The target was an ArnR1-like winged helix-turn-helix domain-containing protein from Methanomicrobiales.

Target sequence: MSGRRTAFEIYWEILVFCRTPQSFTAIINRCDLNSKTGQEYLRFLVEKGYIVEVAEGDRIRYVATERAGEYTALFSSLYRKLFDAPPRFKL

Starting antibody Fv, each chain numbered sequentially: VH: EVQLVESGGGLVQPGGSLRLSCAASGFTFDNYEDHWVRQAPGKGLEWVARISSETGLIRYADSVKGRFTISADTSKNTAYLQMNSLRAEDTAVYYCARGPLSDEEGNTFRLYWGQGTLVTVSS VL: DIQMTQSPSSLSASVGDRVTITCRASQDISFRGLNGLAWYQQKPGKAPKLLIYWASNLQSGVPSRFSGSGSGTDFTLTISSLQPEDFATYYCQQYLLLPWTFGQGTKVEIK

In silico complex, binder last:
């Protein structure tokens, strides 16, 4: 719950936050990640189709896909069964 | 003056390898996307690959996955395309492109292109 | 992947003619009011030259006879009065999502 998050909790945080379009900087700040760690998580999520990159002007936005909704629903259900509470952001 | 210059093209036999370079100069942005786009003789344009300077994220066209590797050396402001297991259908002019970007004042907005380098794959 | 379809594949026109070229995306390429669509001019042996970005914005140094319009899935490049230097091949491109995809091109020839 506190302290060190698992990768699955970090995926949940990123995917929930990216339900609205987000910059890379916003993701690492919201999810309490350093730049290198943020790149690694984001690379995995983009490669697996959970996040799509969208051009907006001279910026790239990261947006959770429909597949991300399937993950967050499953993760939330499992989390509630184990802890009798919903998952939540560290910050 | 912003500029992209491709180099490294040439004649190669099927199954061979080439490494293309895209040297960038005059750009002041730290965050940008570098692309490779190719054009077979008498044909249209086909996107090949992209690398992000901000995130390091890489994407490839399905036609080149597993054979081509995009990379960058930010200290030299140069992007690379390593092309292995080349096939006749890889014969094309290869362009690098950077963008989309705006100038420092936000007054212009462009996709920047190099002049291209010819790769010919034939027996 | 987003497919881009240009029409016509070629056309013949005279100097002074109004020329229109259309481009259709297989899905909506707008995001927060921006259409991720560019138009290029290409002459033999040369790199593509950017004419229009974000569907309707004229690139610096491009003559005002060129204009772009449309949104969502349907886009048009217009040359209001064709000049001798405008005989070339024109491409549309979406750059909203990866992979970037291009129309097959429209060759504009002298009549």
């Amino acid at each position: 719950m506190s302290g060190r998050r698992t990768a699955f909790e970090i995926y949940w945080e990123i995917l929930v936050f990216c339900r609205t379009p987000q910059s890379f900087t916003a993701i690492i700040n919201r999810c309490d990640l350093n730049s290198k760690t943020g790149q690694e998580y984001l690379r995995f999520l983009v490669e697996k189709g959970y996040i799509v990159e969208v051009a907006e002007g001279d910026r790239i936005r990261y947006v959770a896909t429909e597949r991300a909704g399937e993950y967050t629903a499953l993760f939330s259900s499992l989390y509630r069964k184990l802890f009798d509470a919903p998952p939540r952001f560290k910050l | 003056e912003v500029q992209l210059v491709e180099s490294g093209g040439g004649l190669v036999q099927p199954g061979g390898s080439l490494r293309l370079s895209c040297a960038a100069s005059g750009f002041t942005f730290d965050n940008y996307e570098d692309h490779w786009v190719r054009q077979a003789p008498g044909k249209g344009l086909e996107w090949v690959a992209r690398i992000s300077s901000e995130t390091g994220l890489i994407r490839y066209a399905d036609s080149v996955k597993g054979r081509f590797t995009i990379s960058a050396d930010t200290s030299k402001n140069t992007a690379y395309l390593q092309m292995n297991s080349l096939r006749a259908e890889d014969t094309a002019v290869y362009y690098c492109a950077r963008g989309p970007l705006s100038d420092e004042e936000g007054n212009t907005f462009r996709l920047y292109w190099g002049q291209g380098t010819l790769v010919t794959v034939s027996s | 992947d987003i497919q881009m379809t240009q029409s016509p594949s070629s056309l013949s026109a005279s100097v002074g003619d109004r020329v229109t070229i259309t481009c259709r995306a297989s899905q909506d390429i707008s995001f927060r009011g921006l259409n991720g669509l560019a138009w290029y001019q290409q002459k033999p042996g040369k790199a593509p030259k950017l004419l229009i970005y974000w569907a309707s914005n004229l690139q610096s140094g491009v003559p005002s006879r060129f204009s772009g319009s449309g949104s969502g899935t349907d886009f048009t490049l217009t040359i209001s009065s064709l000049q001798p230097e405008d005989f070339a091949t024109y491409y549309c491109q979406q750059y909203l999502l990866l992979p970037w995809t291009f129309g097959q091109g429209t060759k504009v020839e002298i009549k």

All structures and binding outcomes here were predicted by computer, and none came from an experiment.

## Round 1: light F31W

Checked in silico, light F31W looked like a downgrade, so the starting design remained the template. In CDR-L1, light Phe31 had rested against target Pro21, Val54, Glu56 and Arg61. The tryptophan variant could not be placed reliably, perhaps because its larger ring fitted that surface poorly.

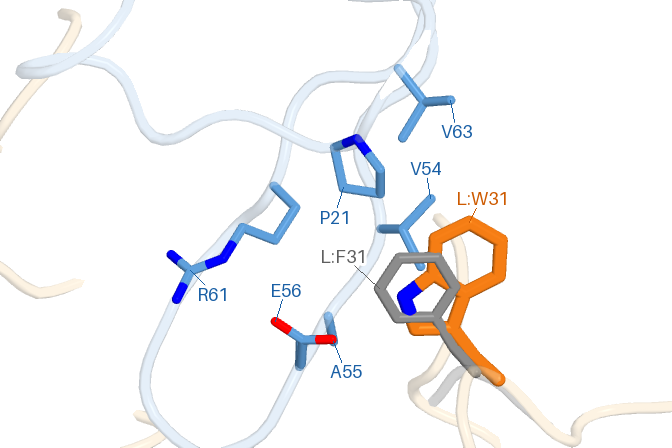
Light F31W near target Pro21, Val54, Glu56 and Arg61, with the old side chain gray, the new one orange and target residues blue. Here and below, any dashes link polar atoms that lie close in one sampled model; a bond that most other predictions lack is treated as absent in the text.

## Round 2: light F31L

With light F31L, predicted binding came out weaker than for the template, which was kept. Leucine preserved hydrophobicity but gave up the flat ring, and the binding geometry was again uncertain. Shape therefore seemed to matter here, beyond greasiness alone.

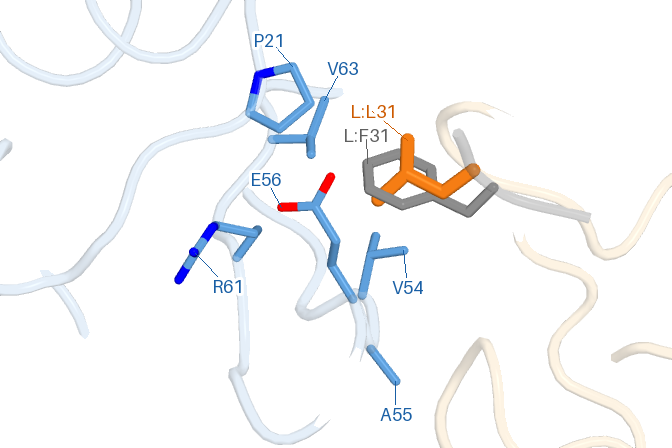
Light F31L beside target Pro21, Val54, Glu56 and Arg61.

## Round 3: heavy E105S + light W54F

Computationally, the binder carrying heavy E105S + light W54F bound better than the template and replaced it. In CDR-L2, light Trp54 had covered target Glu56 and Gly57, whereas phenylalanine met only Gly57. Heavy position 105, in CDR-H3, made no lasting contact before or after. The contacts did not explain the gain, and neither mutation could be credited alone.

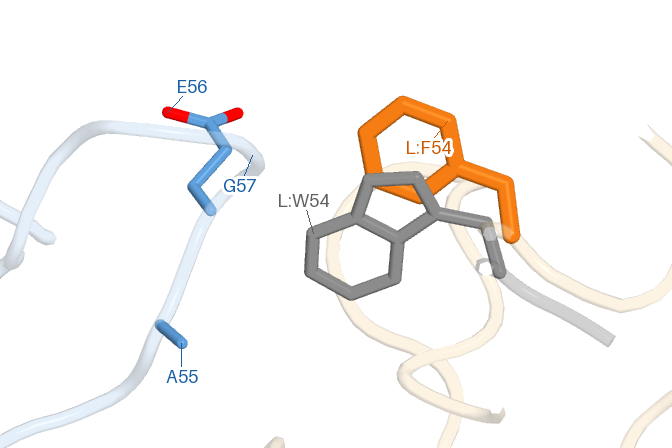
Light W54F beside target Ala55, Glu56 and Gly57.

## Round 4: heavy T55M + light L34K

In silico, heavy T55M + light L34K looked like a major downgrade and was discarded. Heavy Thr55 (CDR-H2) had leaned on target Phe24, and light Leu34 (CDR-L1) on target Glu56. No convincing complex emerged. Either longer side chain might have disturbed the fit, even though lysine offered a charge complementary to the glutamate.

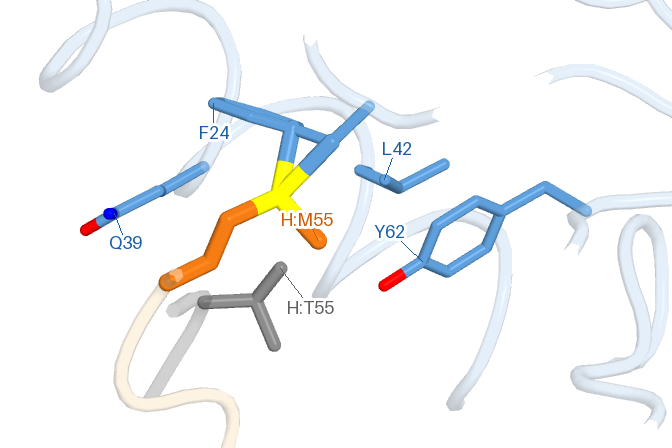
Heavy T55M near target Phe24, Gln39, Leu42 and Tyr62.

## Round 5: heavy R50S

With heavy R50S, modelled binding came out far weaker than for the template, so arginine stayed. This CDR-H2 residue had formed a salt bridge with target Glu53, which short, neutral serine could not reproduce. The variant had no dependable pose, suggesting that the charge pair was an anchor.

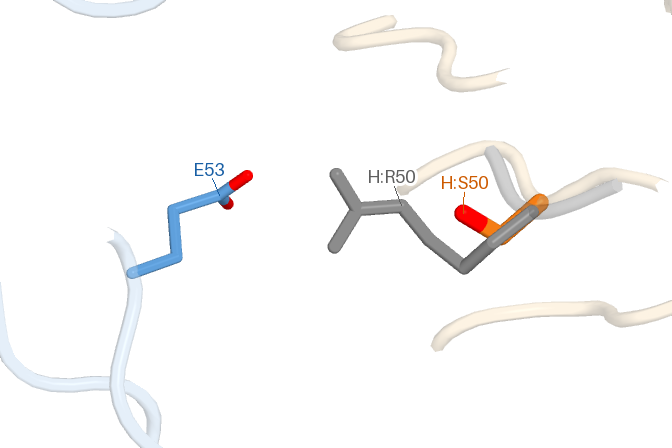
Heavy R50S, laid onto the template's pose, with target Glu53.

## Round 6: heavy L57Y + heavy P100N

The binder carrying heavy L57Y + heavy P100N was computed to bind far less favorably than the template and was dropped. Heavy Leu57 (CDR-H2) had sat against the target helix at Leu42 and Arg43, and heavy Pro100 (CDR-H3) against target Asp58. The new placement was uncertain. Crowding by tyrosine or loss of proline's rigidity could have been responsible.

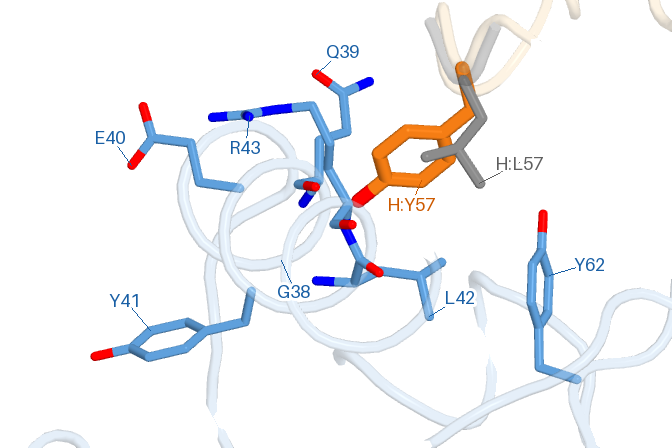
Heavy L57Y, laid onto the template's pose, near target Gln39, Leu42 and Arg43.

## Round 7: heavy G99N + light Y95R

Checked in silico, heavy G99N + light Y95R looked like a large upgrade and became the template. In CDR-L3, light Tyr95 had only grazed target Ala55. Arginine instead hydrogen-bonded to the backbone of target Gly57 and formed a salt bridge with Asp58, a natural match for this acidic loop.

Heavy position 99 (CDR-H3) had no stable contact in either form. Elsewhere, heavy Glu33 and Leu101 gained packing against target Ile60, although heavy Glu33 also approached the like-charged target Glu53. The arginine offered a plausible explanation, but its contribution was not isolated.

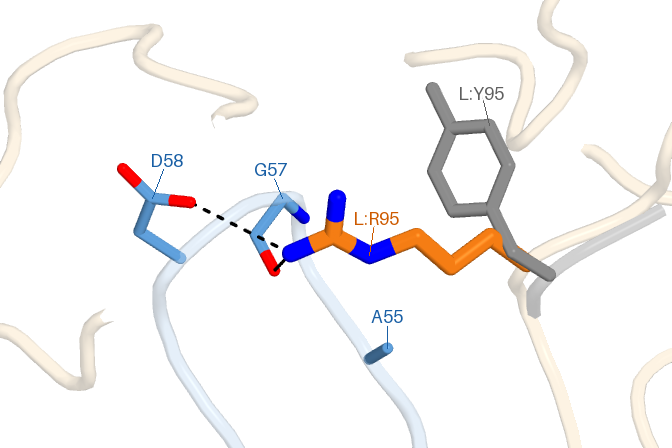
Light Y95R with target Ala55, Gly57 and Asp58.

## Round 8: heavy S102P + light R32Q

With heavy S102P + light R32Q, predicted binding came out weaker, and the template stood. Heavy Ser102 (CDR-H3) had shared a backbone hydrogen bond with target Asp58; proline, which lacks an amide hydrogen, merely packed there. Light Arg32 (CDR-L1) had touched target Pro21 and paired with Glu56, despite lying near the positive target Arg61. Glutamine only rested against target Glu56. Either lost polar interaction could have mattered.

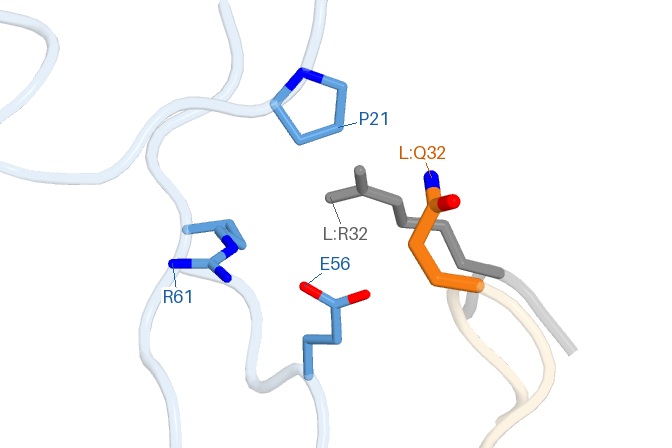
Light R32Q with target Pro21, Glu56 and Arg61.

## Round 9: heavy T55V + heavy L57F

Computationally, the binder carrying heavy T55V + heavy L57F bound much worse than the template and was set aside. Heavy Thr55 had contacted target Phe24, and heavy Leu57 target Arg43 and Tyr62. Without a trustworthy complex, the missing hydroxyl and the added ring both remained possible causes.

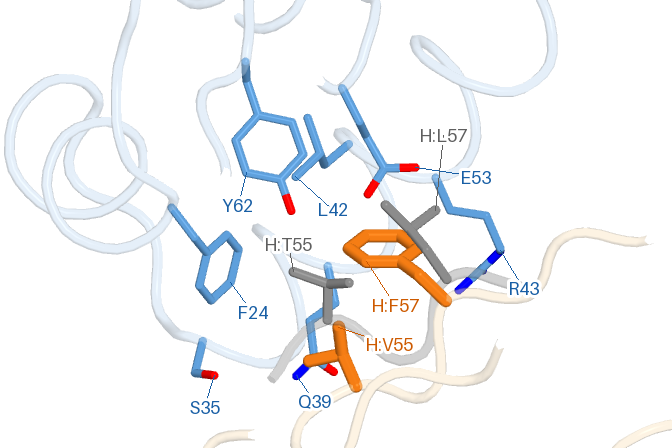
Heavy T55V + heavy L57F, laid onto the template's pose, near target Phe24, Arg43 and Tyr62.

## Round 10: heavy L101I

In silico, heavy L101I looked like an upgrade and was carried forward. Both isomers packed against target Ile60 from CDR-H3, so the contacts alone gave no explanation. Isoleucine branches nearer the backbone and may have steadied the loop or fitted more snugly.

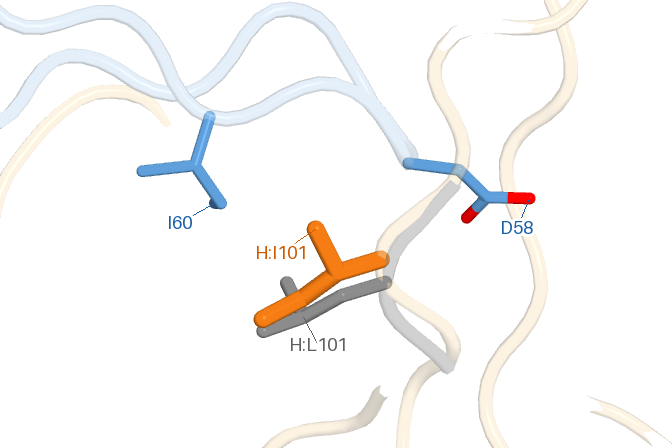
Heavy L101I beside target Asp58 and Ile60.

## Round 11: heavy I101T + heavy R110M

With heavy I101T + heavy R110M, computed binding came out weaker than for the template, and neither was kept. Threonine still reached target Ile60, though with a more polar side chain. Heavy Arg110, also in CDR-H3, had held target Asp58 through packing, a backbone hydrogen bond and a salt bridge, all absent with methionine. Both mutations may have contributed.

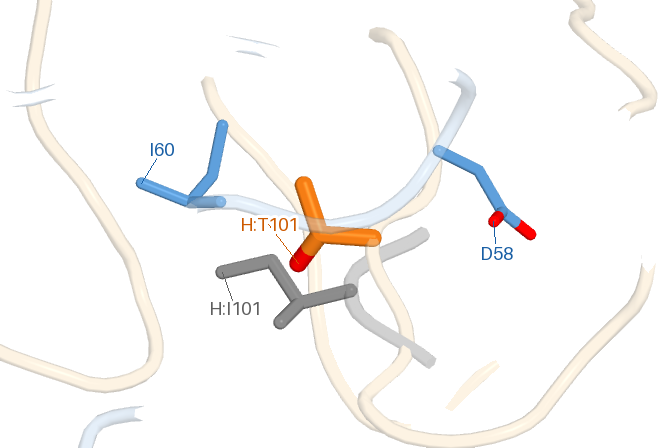
Heavy I101T beside target Asp58 and Ile60.

## Round 12: heavy G106K + light F31Y

Checked in silico, heavy G106K + light F31Y looked like a wash, leaving the template unchanged. Heavy Gly106 (CDR-H3) had made a backbone hydrogen bond to target Arg59, which lysine only brushed. Light Tyr31 retained packing against target Val54 and Glu56 but lost Pro21. A phenylalanine-like ring seemed tolerable, unless the mutations had offset each other.

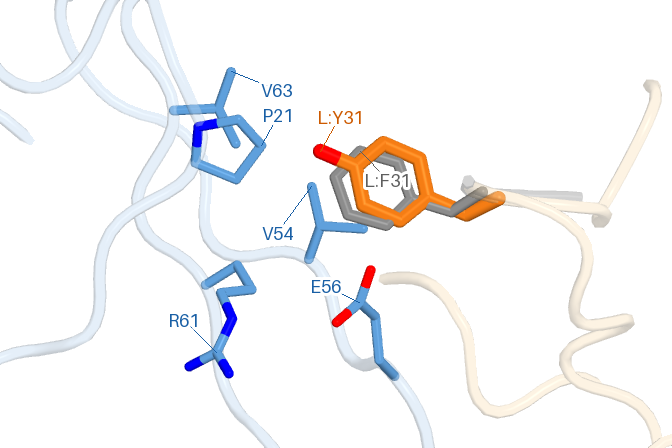
Light F31Y near target Pro21, Val54 and Glu56.

## Round 13: heavy S105G

With heavy S105G, predicted binding came out about equal to the template's, so serine stayed. Its marginal contact with target Arg59 became a backbone hydrogen bond with glycine. Added loop flexibility may have cancelled any benefit.

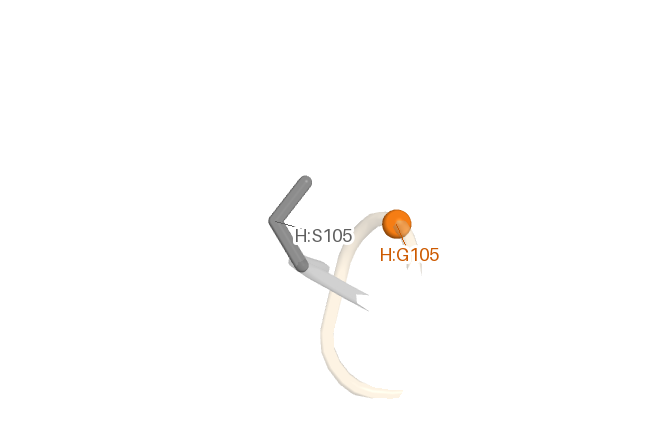
Heavy S105G, with no target residue close enough to draw.

## Round 14: heavy L57F + heavy F109Y

Computationally, the binder carrying heavy L57F + heavy F109Y bound far less favorably than the template and was rejected. Heavy Leu57 had nestled against target Leu42, Arg43 and Glu53, and heavy Phe109 (CDR-H3) against target Gly57. No clear binding mode emerged. Every aromatic substitution at heavy position 57 had accompanied a steep decline, suggesting limited room, though none was tested alone.

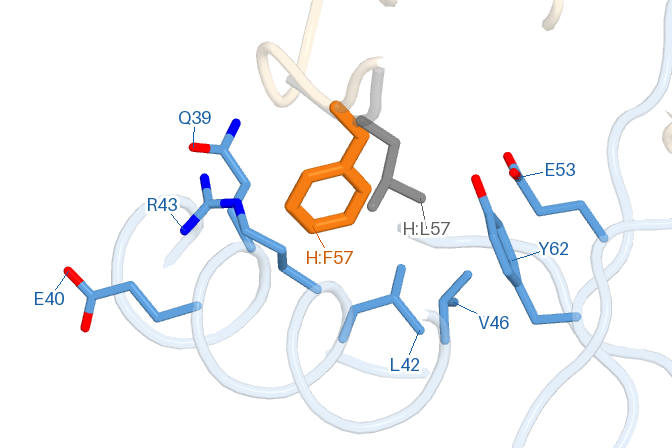
Heavy L57F, laid onto the template's pose, near target Leu42, Arg43 and Glu53.

## Round 15: heavy T108I

In silico, heavy T108I looked neutral and was not adopted. This CDR-H3 position kept its backbone hydrogen bond with target Asp58 while trading the side-chain bond for packing, and heavy Glu33 lost contact with target Ile60. The hydroxyl appeared dispensable.

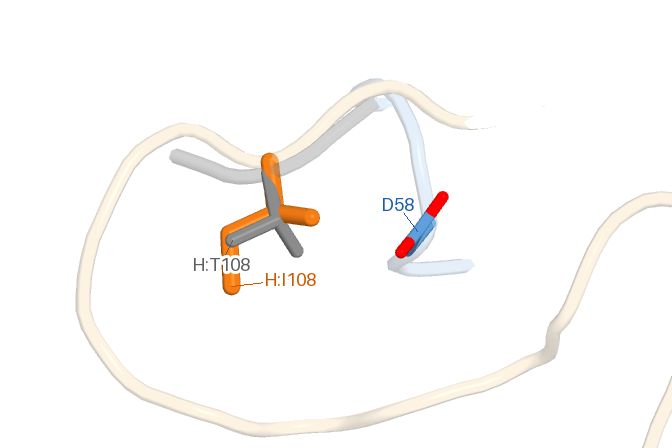
Heavy T108I beside target Asp58.

## Round 16: light R32P

With light R32P, modelled binding came out far weaker than for the template, which was retained. Arginine had supplied packing against target Pro21 and a salt bridge to Glu56, whereas the variant could not be positioned with confidence. Proline removed the charge and may also have distorted CDR-L1.

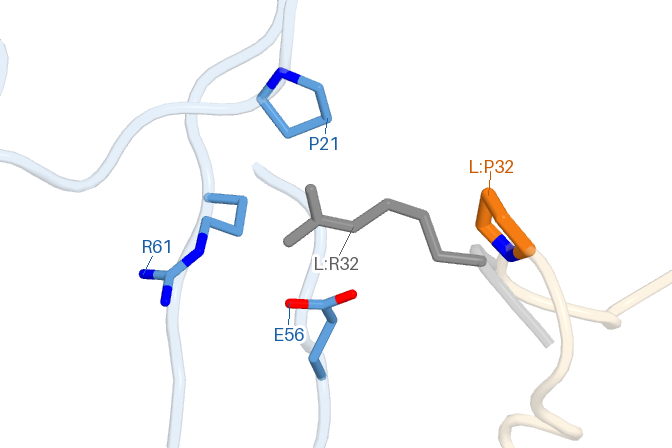
Light R32P, laid onto the template's pose, near target Pro21, Glu56 and Arg61.

## What the predictions favored

The best design came from round 10 and was predicted to bind far better than the start. It carried heavy G99N + L101I + E105S and light W54F + Y95R.

Final sequence: VH: EVQLVESGGGLVQPGGSLRLSCAASGFTFDNYEDHWVRQAPGKGLEWVARISSETGLIRYADSVKGRFTISADTSKNTAYLQMNSLRAEDTAVYYCARNPISDESGNTFRLYWGQGTLVTVSS VL: DIQMTQSPSSLSASVGDRVTITCRASQDISFRGLNGLAWYQQKPGKAPKLLIYFASNLQSGVPSRFSGSGSGTDFTLTISSLQPEDFATYYCQQRLLLPWTFGQGTKVEIK

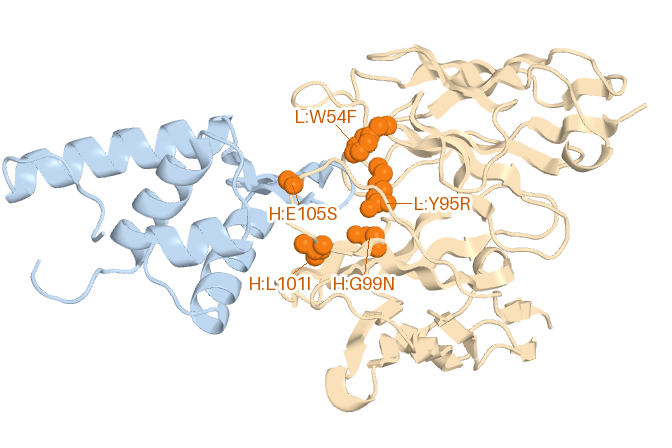
The final complex, with the target pale blue, the binder pale orange and side chains differing from the start as orange spheres.

The predictions favored arginines facing the target's acidic strand and loop: heavy Arg50 at Glu53, light Arg32 at Glu56, and light Arg95 and heavy Arg110 at Asp58. Heavy Arg50 had the cleanest evidence, since the others were probed only in pairs or with proline. CDR-H3 added backbone hydrogen bonds to target Asp58 and Arg59, while tolerating the single substitutions at heavy positions 105 and 108.

For packing, the predictions favored isoleucine at heavy 101 against target Ile60, leucine at heavy 57 against the target helix, threonine at heavy 55 against target Phe24, and a phenylalanine-sized ring at light 31 over target Val54. They argued against removing the arginines, putting proline at light 32, or using tryptophan or leucine at light 31. Paired mutations also cast doubt on aromatic rings at heavy 57 and proline at heavy 102.